Interviewer: The target is an anti-sigma factor antagonist from the FCB group of bacteria, possibly just one domain of it: MEIKEHKEGNIIILEPNGRLDTNTSDEFEAKLVGLTDEEELRLVIDLIHVDYISSAGLRVLLMAAKKLKIMNGSIVLCSMSNHIKEVFDIAGFTPIFSIEHSRDKAIESLR

The starting binder is a nanobody, numbered sequentially along its chain: DVQLVESGGGLVQPGGSLRLSCAASESSFRKRSMAWYRQGPGEQRELVAVIFRKGRTAYADSVKGRFTISRDNAKNMVYLLMSNLRPEDTAVYYCNRAFTGPWGQGTQVTVSS

The two are predicted to dock like this:
């Protein structure tokens, strides 16, 4: 899985490409853990190029959100396709996450 | 593969203290943030405390002011000093550097009169 990384001020934007599933979720988790090791705790996950998220992928995002909250950080998801949004709604995860329509709105929400 | 071995648990009375230890086998230990988690009877595992590689700490609200996480990079050790223990602190305690696993055996803390 390719993950593009950008930094704007103290905000890290991650743009994973493709599927966040059993085969890729370990790599994605390792990326997030590495960021917390560097105390990069204000994260935007831009889902514009993500076409599938499995239960394994959702678990990584959920645990990251919980851990970042305790570390006094934040994670914001953005740019969900309609079918990705439906996965979050069905799983009951939508009210748990900070979700914005676009990357710009997600960044603004962390300022 | 990193091995993390938890120890120092036991039975203690309410208001008592314990110090938990976590031994890491990996030489890159000092480059990692480390955390203590706990899992009470019938509960999900929850994050308790974090120590960043540079020494800054963070705590769950339920343990702030009572628990202190620390590390000794020369010995590859992480500690959790638990003071003023309460029955609700009863749990198996785990150290880890990831979100979802793998987990060690943990160390049991039981707070009971």
């Amino acid at each position: 899985m390719e993950i593009k990384e950008h930094k704007e001020g103290n905000i890290i934007i991650l743009e994973p490409n493709g599927r966040l599933d059993t085969n890729t979720s370990d790599e994605f988790e390792a990326k997030l853990v590495g960021l917390t090791d560097e105390e990069e705790l204000r994260l935007v996950i831009d889902l514009i190029h993500v076409d599938y998220i499995s239960s394994a992928g959702l678990r990584v995002l959920l645990m990251a959100a919980k851990k970042l909250k305790i570390m006094n950080g934040s994670i914001v998801l953005c740019s969900m396709s309609n079918h990705i949004k439906e996965v979050f709604d069905i799983a009951g995860f939508t009210p748990i996450f900070s979700i914005e329509h676009s990357r710009d709105k997600a960044i603004e929400s962390l300022r | 593969d990193v091995q993390l071995v938890e120890s120092g648990g036991g039975l203690v009375q309410p208001g008592g203290s314990l110090r938990l230890s976590c031994a890491a086998s990996e030489s890159s230990f000092r480059k990692r943030s480390m955390a203590w988690y706990r899992q009470g009877p019938g509960e999900q595992r929850e994050l308790v405390a974090v120590i960043f590689r540079k020494g800054r700490t963070a705590y769950a609200d339920s343990v702030k002011g009572r628990f202190t996480i620390s590390r000794d990079n020369a010995k590859n050790m992480v500690y959790l000093l638990m003071s003023n223990l309460r029955p609700e602190d009863t749990a198996v305690y785990y150290c880890n550097r990831a979100f979802t696993g793998p987990w060690g055996q943990g160390t049991q803390v039981t707070v009971s009169s």

Where do they meet?

Designer: On target helices carrying L32, V33, T36, A64, K67, I70 and M71, with acidic E29, D37 and E38, beside loop residues E39, L41 and N72. These complexes are modelled, so every structure and binding outcome is a prediction. Each design is compared with the best so far, the incumbent.

Interviewer: Take V50->Y with F52->H in the binder's CDR2. Both original residues pack against target M71, and F52 also against E39 and L41. My colleague expects poorer binding. Is that so?

Designer: Yes, predicted binding is far poorer, and no reliable pose emerges. Extra bulk at 50 or added polarity at 52 may disrupt the packing around M71.

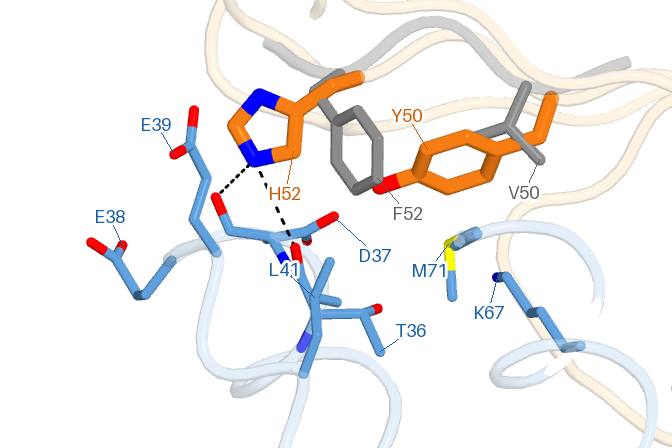
V50->Y and F52->H near target E39, L41 and M71, with old side chains gray, new ones orange and target residues blue. These views use one predicted model apiece and draw its polar contacts as dashes; the text counts only contacts that most of the models share.

Interviewer: Should R53->K and F99->W go into affinity maturation? R53 bonds to target E38 and the D37 backbone; F99, in CDR3, lies against E29, L32, V33, M63, A64 and K67.

Designer: They're optional; predicted binding hardly moves, so the incumbent stays. K53 keeps the E38 salt bridge and W99 covers much the same patch, which suggests that both preserve the useful chemistry.

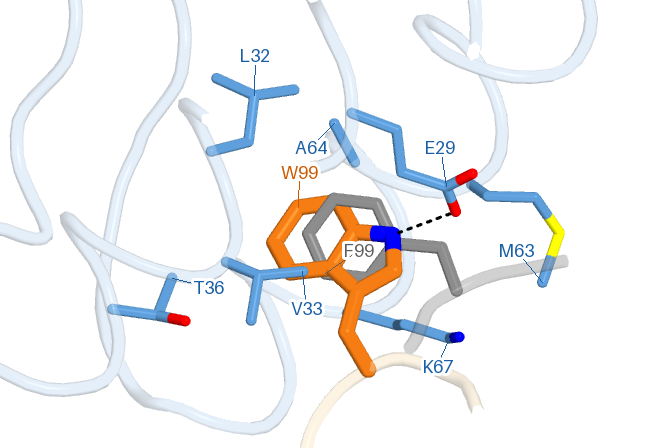
F99->W among target L32, V33, A64 and K67.

Interviewer: What would you expect from S33->A and K54->H? CDR1's S33 hydrogen-bonds to target D37, and CDR2's K54 only grazes E39.

Designer: Probably stronger binding, and this becomes the incumbent. A33 keeps the backbone bond to D37 and packs on T36, while H54 has no lasting contact. F99 gains M71, though some contacts with E29 and D37 go. Snugger nonpolar packing may explain it, but neither swap is isolated.

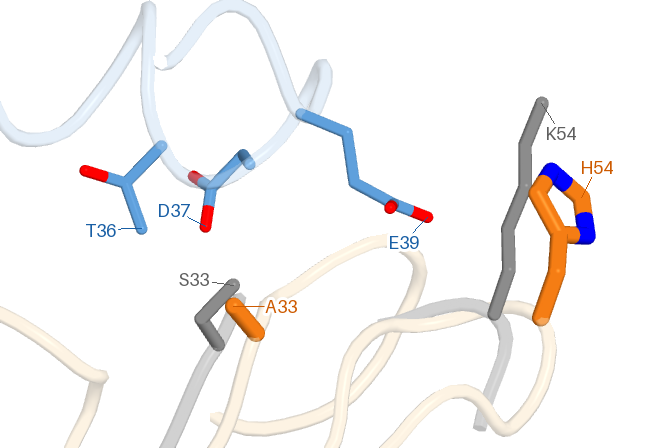
S33->A and K54->H near target T36, D37 and E39.

Interviewer: Does S28->D with A58->V gain or lose affinity? S28 in CDR1 makes no stable contact; A58 in CDR2 rests on target M71.

Designer: It loses a great deal of predicted affinity. D28 stays clear and V58 still meets M71, but binder F99 loses M71 and framework L47 loses K67. Branched valine may nudge its neighbours out of place.

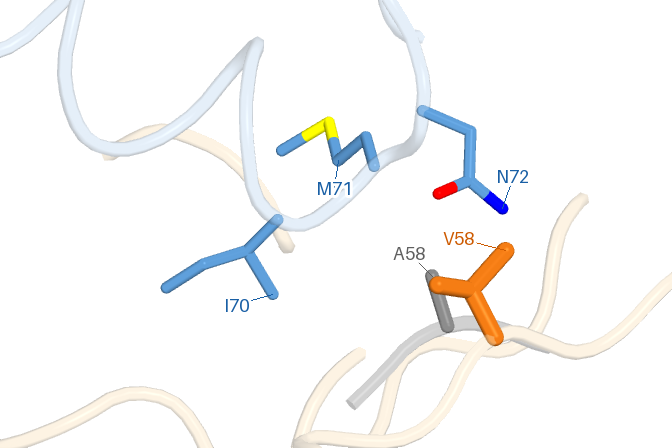
A58->V beside target I70, M71 and N72.

Interviewer: Are R56->S and Y59->W harmful or helpful? In CDR2, R56 forms a salt bridge with target E39, and Y59 brushes I70.

Designer: Very harmful, the prediction says. S56 manages a hydrogen bond to E39, and W59 still only brushes I70. Losing the charge pair is the likelier cause.

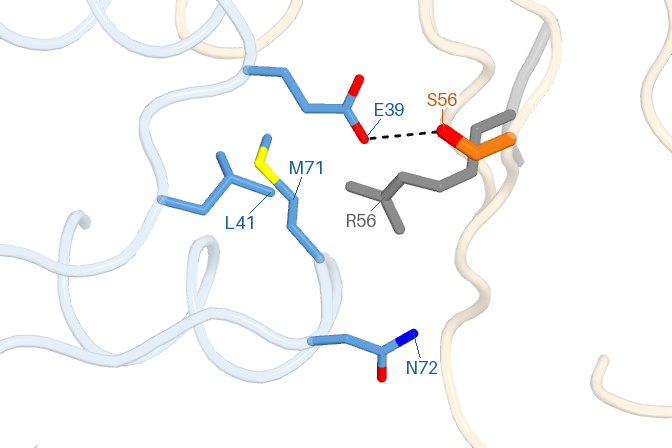
R56->S near target E39, L41, M71 and N72.

Interviewer: My colleague suspects A98->D with F99->Y binds worse. A98 skims target T36, K67 and M71, while F99 packs on those plus L32, V33 and A64. Do you agree?

Designer: Yes, it's predicted to be much worse, with no trustworthy pose. A carboxylate and a hydroxyl may be costly to bury on this largely nonpolar patch.

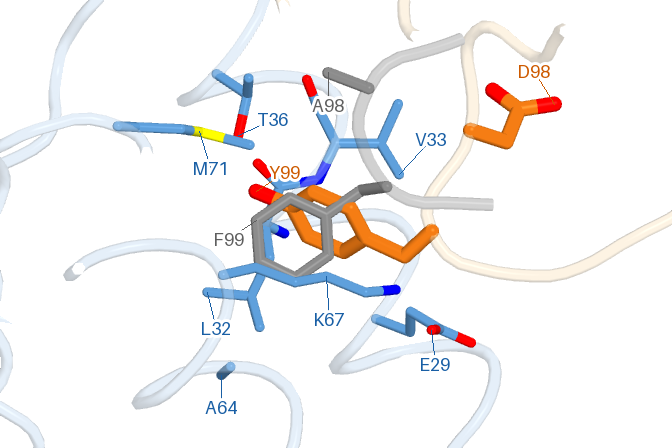
A98->D and F99->Y laid onto the incumbent's pose, near target L32, V33, T36, K67 and M71.

Interviewer: Is Y59->F with F99->W worth maturing? Y59 is marginal at target I70, and F99 sits between the helices.

Designer: Optional again: predicted binding is level, and the incumbent stands. F59 remains marginal, and W99 keeps phenylalanine's contacts apart from M71. The patch seems to accept a larger aromatic without rewarding it.

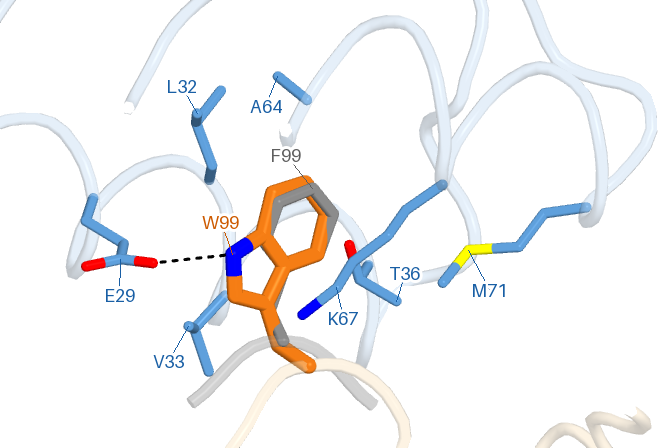
F99->W near target L32, V33, T36, A64, K67 and M71.

Interviewer: What should R32->Y and V50->I do? CDR1's R32 lies against target D37 in a salt bridge, and V50 touches M71.

Designer: Probably weaken binding sharply; the model finds no convincing pose. The lost charge or crowding beside M71 could each be responsible.

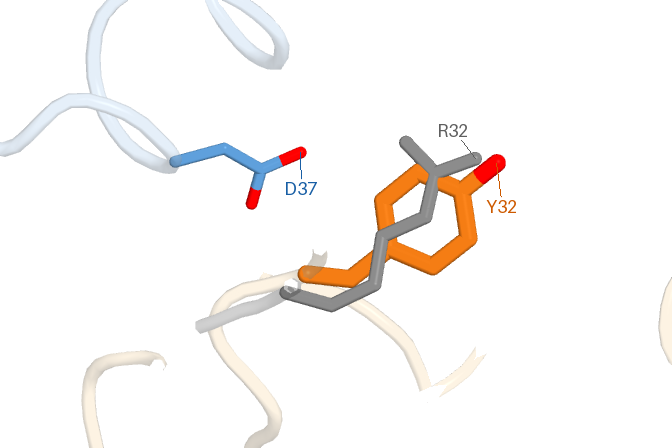
R32->Y beside target D37.

Interviewer: Does affinity rise or fall with F99->Y and T100->V? F99 occupies the patch around target L32 and A64; T100 just reaches E29 and V33.

Designer: It falls steeply in the prediction. Both new residues pack on E29, but Y99 gives up T36, M71 and the backbone bond to K67. Its hydroxyl may displace the ring, although valine could share the blame.

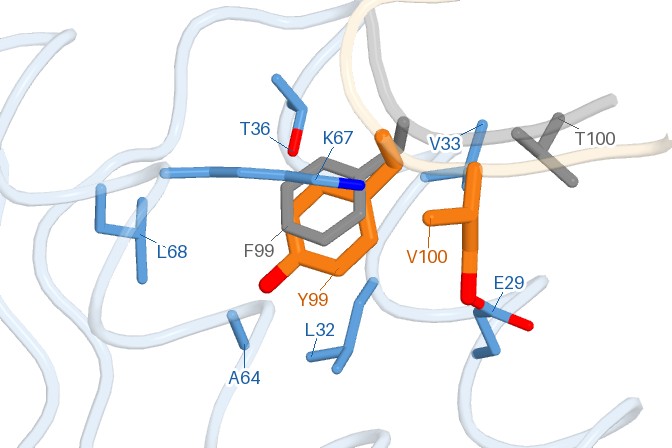
F99->Y and T100->V near target E29, L32, V33, A64 and K67.

Interviewer: Do A33->S and A58->V hurt or help? These alanines pack on target T36 and M71 respectively.

Designer: They hurt predicted binding badly. S33 keeps the backbone bond to D37 but loses T36, while V58 adds I70. Both designs containing V58 fare poorly, hinting that this position wants something small, whatever contacts valine adds.

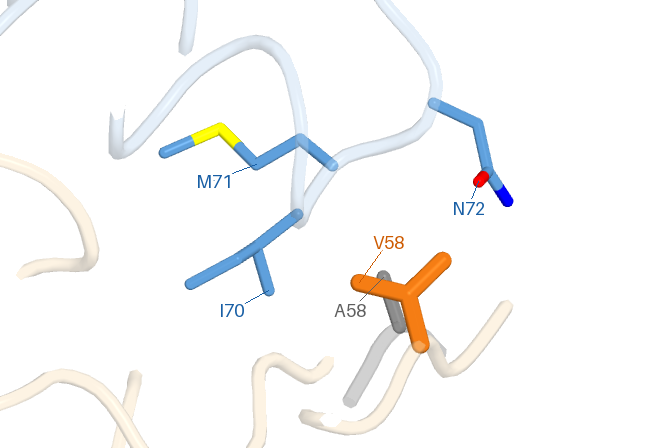
A58->V next to target I70, M71 and N72.

Interviewer: Would my colleague be right that A33->S with F99->L binds more poorly? A33 touches target T36, and F99 spans L32 to M71 across the helices.

Designer: Yes, it's predicted to be weaker. S33 again loses T36, and L99 lets go of T36, A64 and M71. New contacts from binder Y37 to K67 and T100 to E29 don't compensate. Leucine may be too small to fill the space.

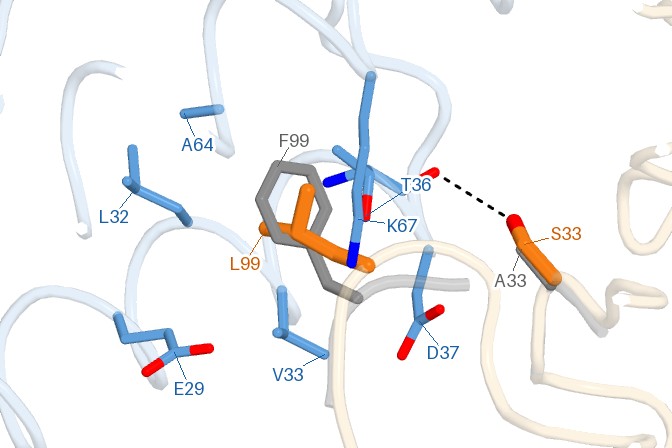
A33->S and F99->L near target L32, V33, T36, D37 and K67.

Interviewer: Should R32->S and F52->L go forward? R32 pairs with target D37, and F52 covers E39, L41 and M71.

Designer: No, they seem to undermine modelled binding severely. S32 hardly reaches D37, L52 misses L41, and binder F99 loses T36 and M71. Shortening both side chains plausibly loosens the fit, despite new contacts elsewhere.

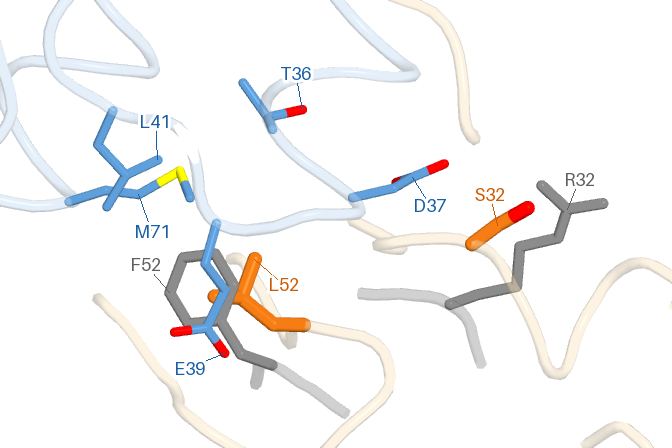
R32->S and F52->L near target D37, E39, L41 and M71.

Interviewer: What do you expect of R97->H and A98->P in CDR3? R97 has no consistent contact, and A98 lightly touches target T36, K67 and M71.

Designer: Probably tighter binding, making this the incumbent. H97 packs on V33 and T36 and hydrogen-bonds to D37. P98 packs on T36 and M71, with a backbone bond to K67, though F99 loses V33. Histidine seems to suit this partly polar spot, and proline may stiffen the loop; their contributions can't be separated.

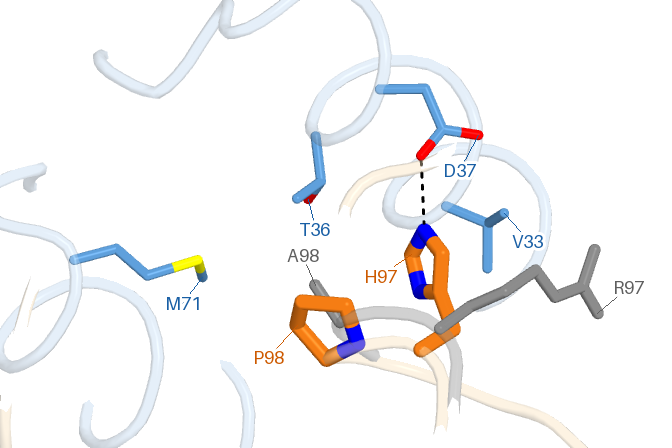
R97->H and A98->P near target V33, T36, D37 and M71.

Interviewer: Is affinity gained or lost with R53->G and R56->G? The arginines form salt bridges with target E38 and E39, and R56 also bonds to the M71 backbone.

Designer: Predicted affinity is lost. Neither glycine holds a contact. The acidic edge probably misses its positive partners, and glycines may also make CDR2 floppier.

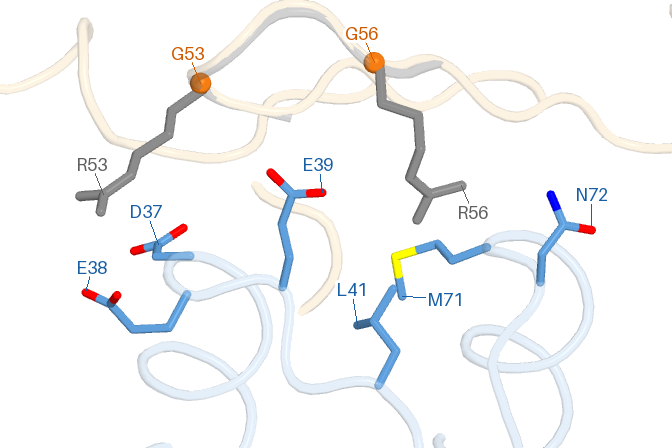
R53->G and R56->G near target E38, E39 and M71.

Interviewer: Are A33->H and H97->K helpful or harmful? Both current residues hydrogen-bond to target D37, and H97 also lies on V33 and T36.

Designer: Strongly harmful, by prediction, with no dependable pose. Histidine may be too bulky at 33, and flexible lysine may not reproduce the ring's packing at 97.

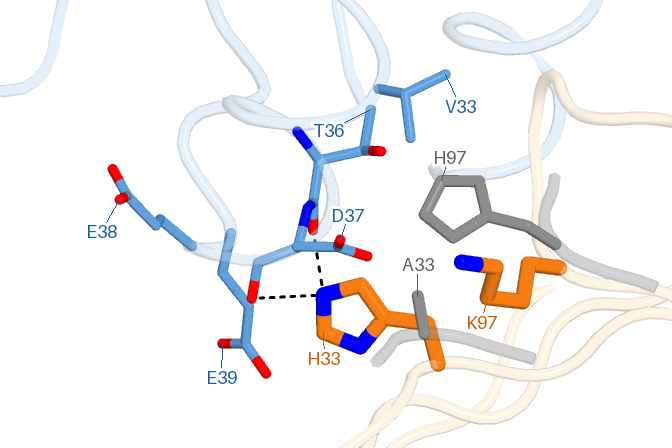
A33->H and H97->K near target V33, T36 and D37.

Interviewer: Neither S28 nor CDR3's G101 steadily touches the target. My colleague thinks S28->D with G101->K binds worse. True?

Designer: No, it's predicted to bind more strongly and becomes the incumbent. Neither new residue makes a steady contact. Binder H97 gains a bond to the V33 backbone, while R32, P98 and T100 lose some packing. The contacts don't really explain the improvement. It does make V58 the likelier culprit in the earlier design with D28.

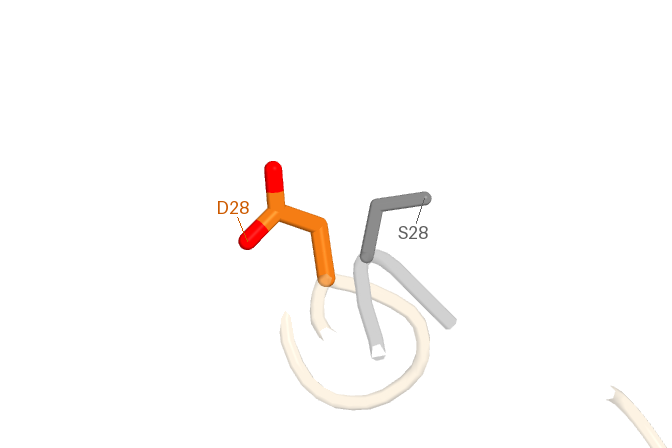
S28->D, with no target residue close enough to draw.

Interviewer: Do H97->Y and T100->V belong in maturation? H97 engages target V33, T36 and D37, whereas T100 only grazes V33.

Designer: No, they lower predicted binding. Y97 disengages, V100 remains peripheral, and P98 loses its bond to K67. A new salt bridge from binder K101 to E29 isn't enough. Tyrosine probably fits poorly where the smaller histidine sits.

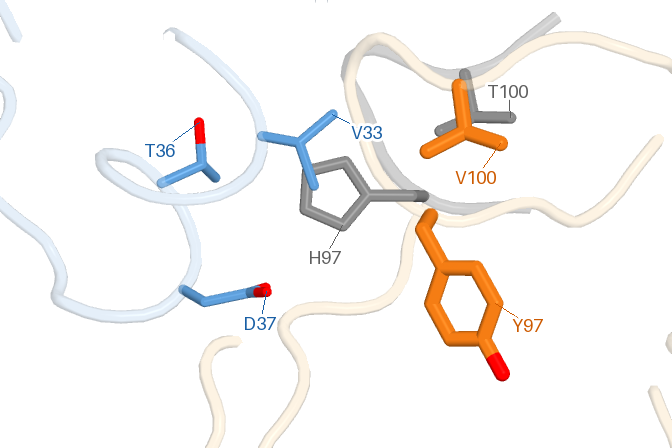
H97->Y and T100->V near target V33, T36 and D37.

Interviewer: What would V50->E and R53->H do? V50 packs on target M71, and R53 pairs with E38.

Designer: Probably weaken binding drastically; no credible pose results. Glutamate would put a charge against methionine, and mostly neutral histidine is a poor partner for E38. Either could matter.

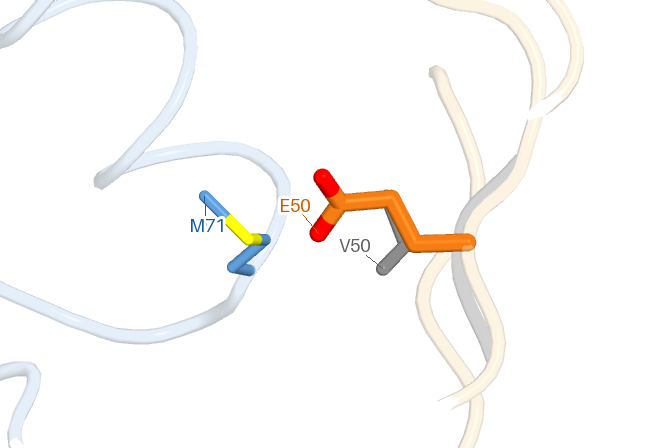
V50->E laid onto the incumbent's pose, beside target M71.

Interviewer: On this incumbent, does R32->S with F52->L gain or lose affinity? R32 now scarcely touches target D37, and F52 covers T36, E39, L41 and M71.

Designer: It loses heavily in the prediction. S32 is equally marginal, but L52 retains only E39, and binder R56 and H97 lose their bonds to the target backbone. With R32 already so loosely engaged, the missing aromatic ring is the likelier cause.

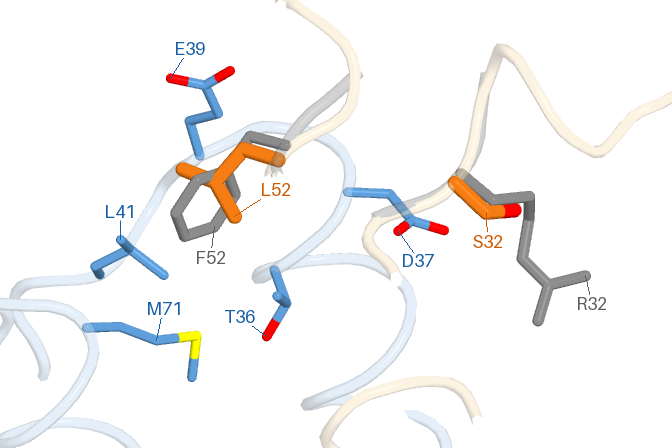
R32->S and F52->L near target T36, D37, E39, L41 and M71.

Interviewer: Which design comes out best?

Designer: The one carrying S28->D, S33->A, K54->H, R97->H, A98->P and G101->K, predicted to bind far better than the start, with a confidently modelled interface: DVQLVESGGGLVQPGGSLRLSCAASESDFRKRAMAWYRQGPGEQRELVAVIFRHGRTAYADSVKGRFTISRDNAKNMVYLLMSNLRPEDTAVYYCNHPFTKPWGQGTQVTVSS

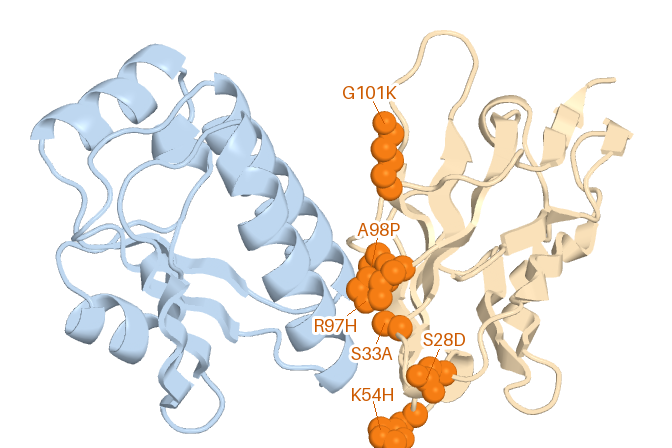
The whole final complex, target pale blue and binder pale orange, with side chains that differ from the start as orange spheres.

Interviewer: So what does this target want from a binder?

Designer: The predictions favor a close nonpolar fit bordered by positive charge. Binder 99 wants phenylalanine or tryptophan against target L32, V33, T36, A64 and K67. Target M71 suits phenylalanine at 52, valine at 50, alanine at 58 and proline at 98, with framework L47 covering K67 and I70. Along the other helix, they favor alanine at 33 and histidine at 97, both bonding to D37. Target E38 and E39 suit arginine or lysine at 53 and arginine at 56.

Because swaps come in pairs, individual blame is inferred. Still, the predictions argue against enlarging 33, 50 or 58, placing acids at 50 or 98, using tyrosine at 97 or 99, shrinking the aromatics at 52 or 99, and stripping the positive charges from 53 and 56.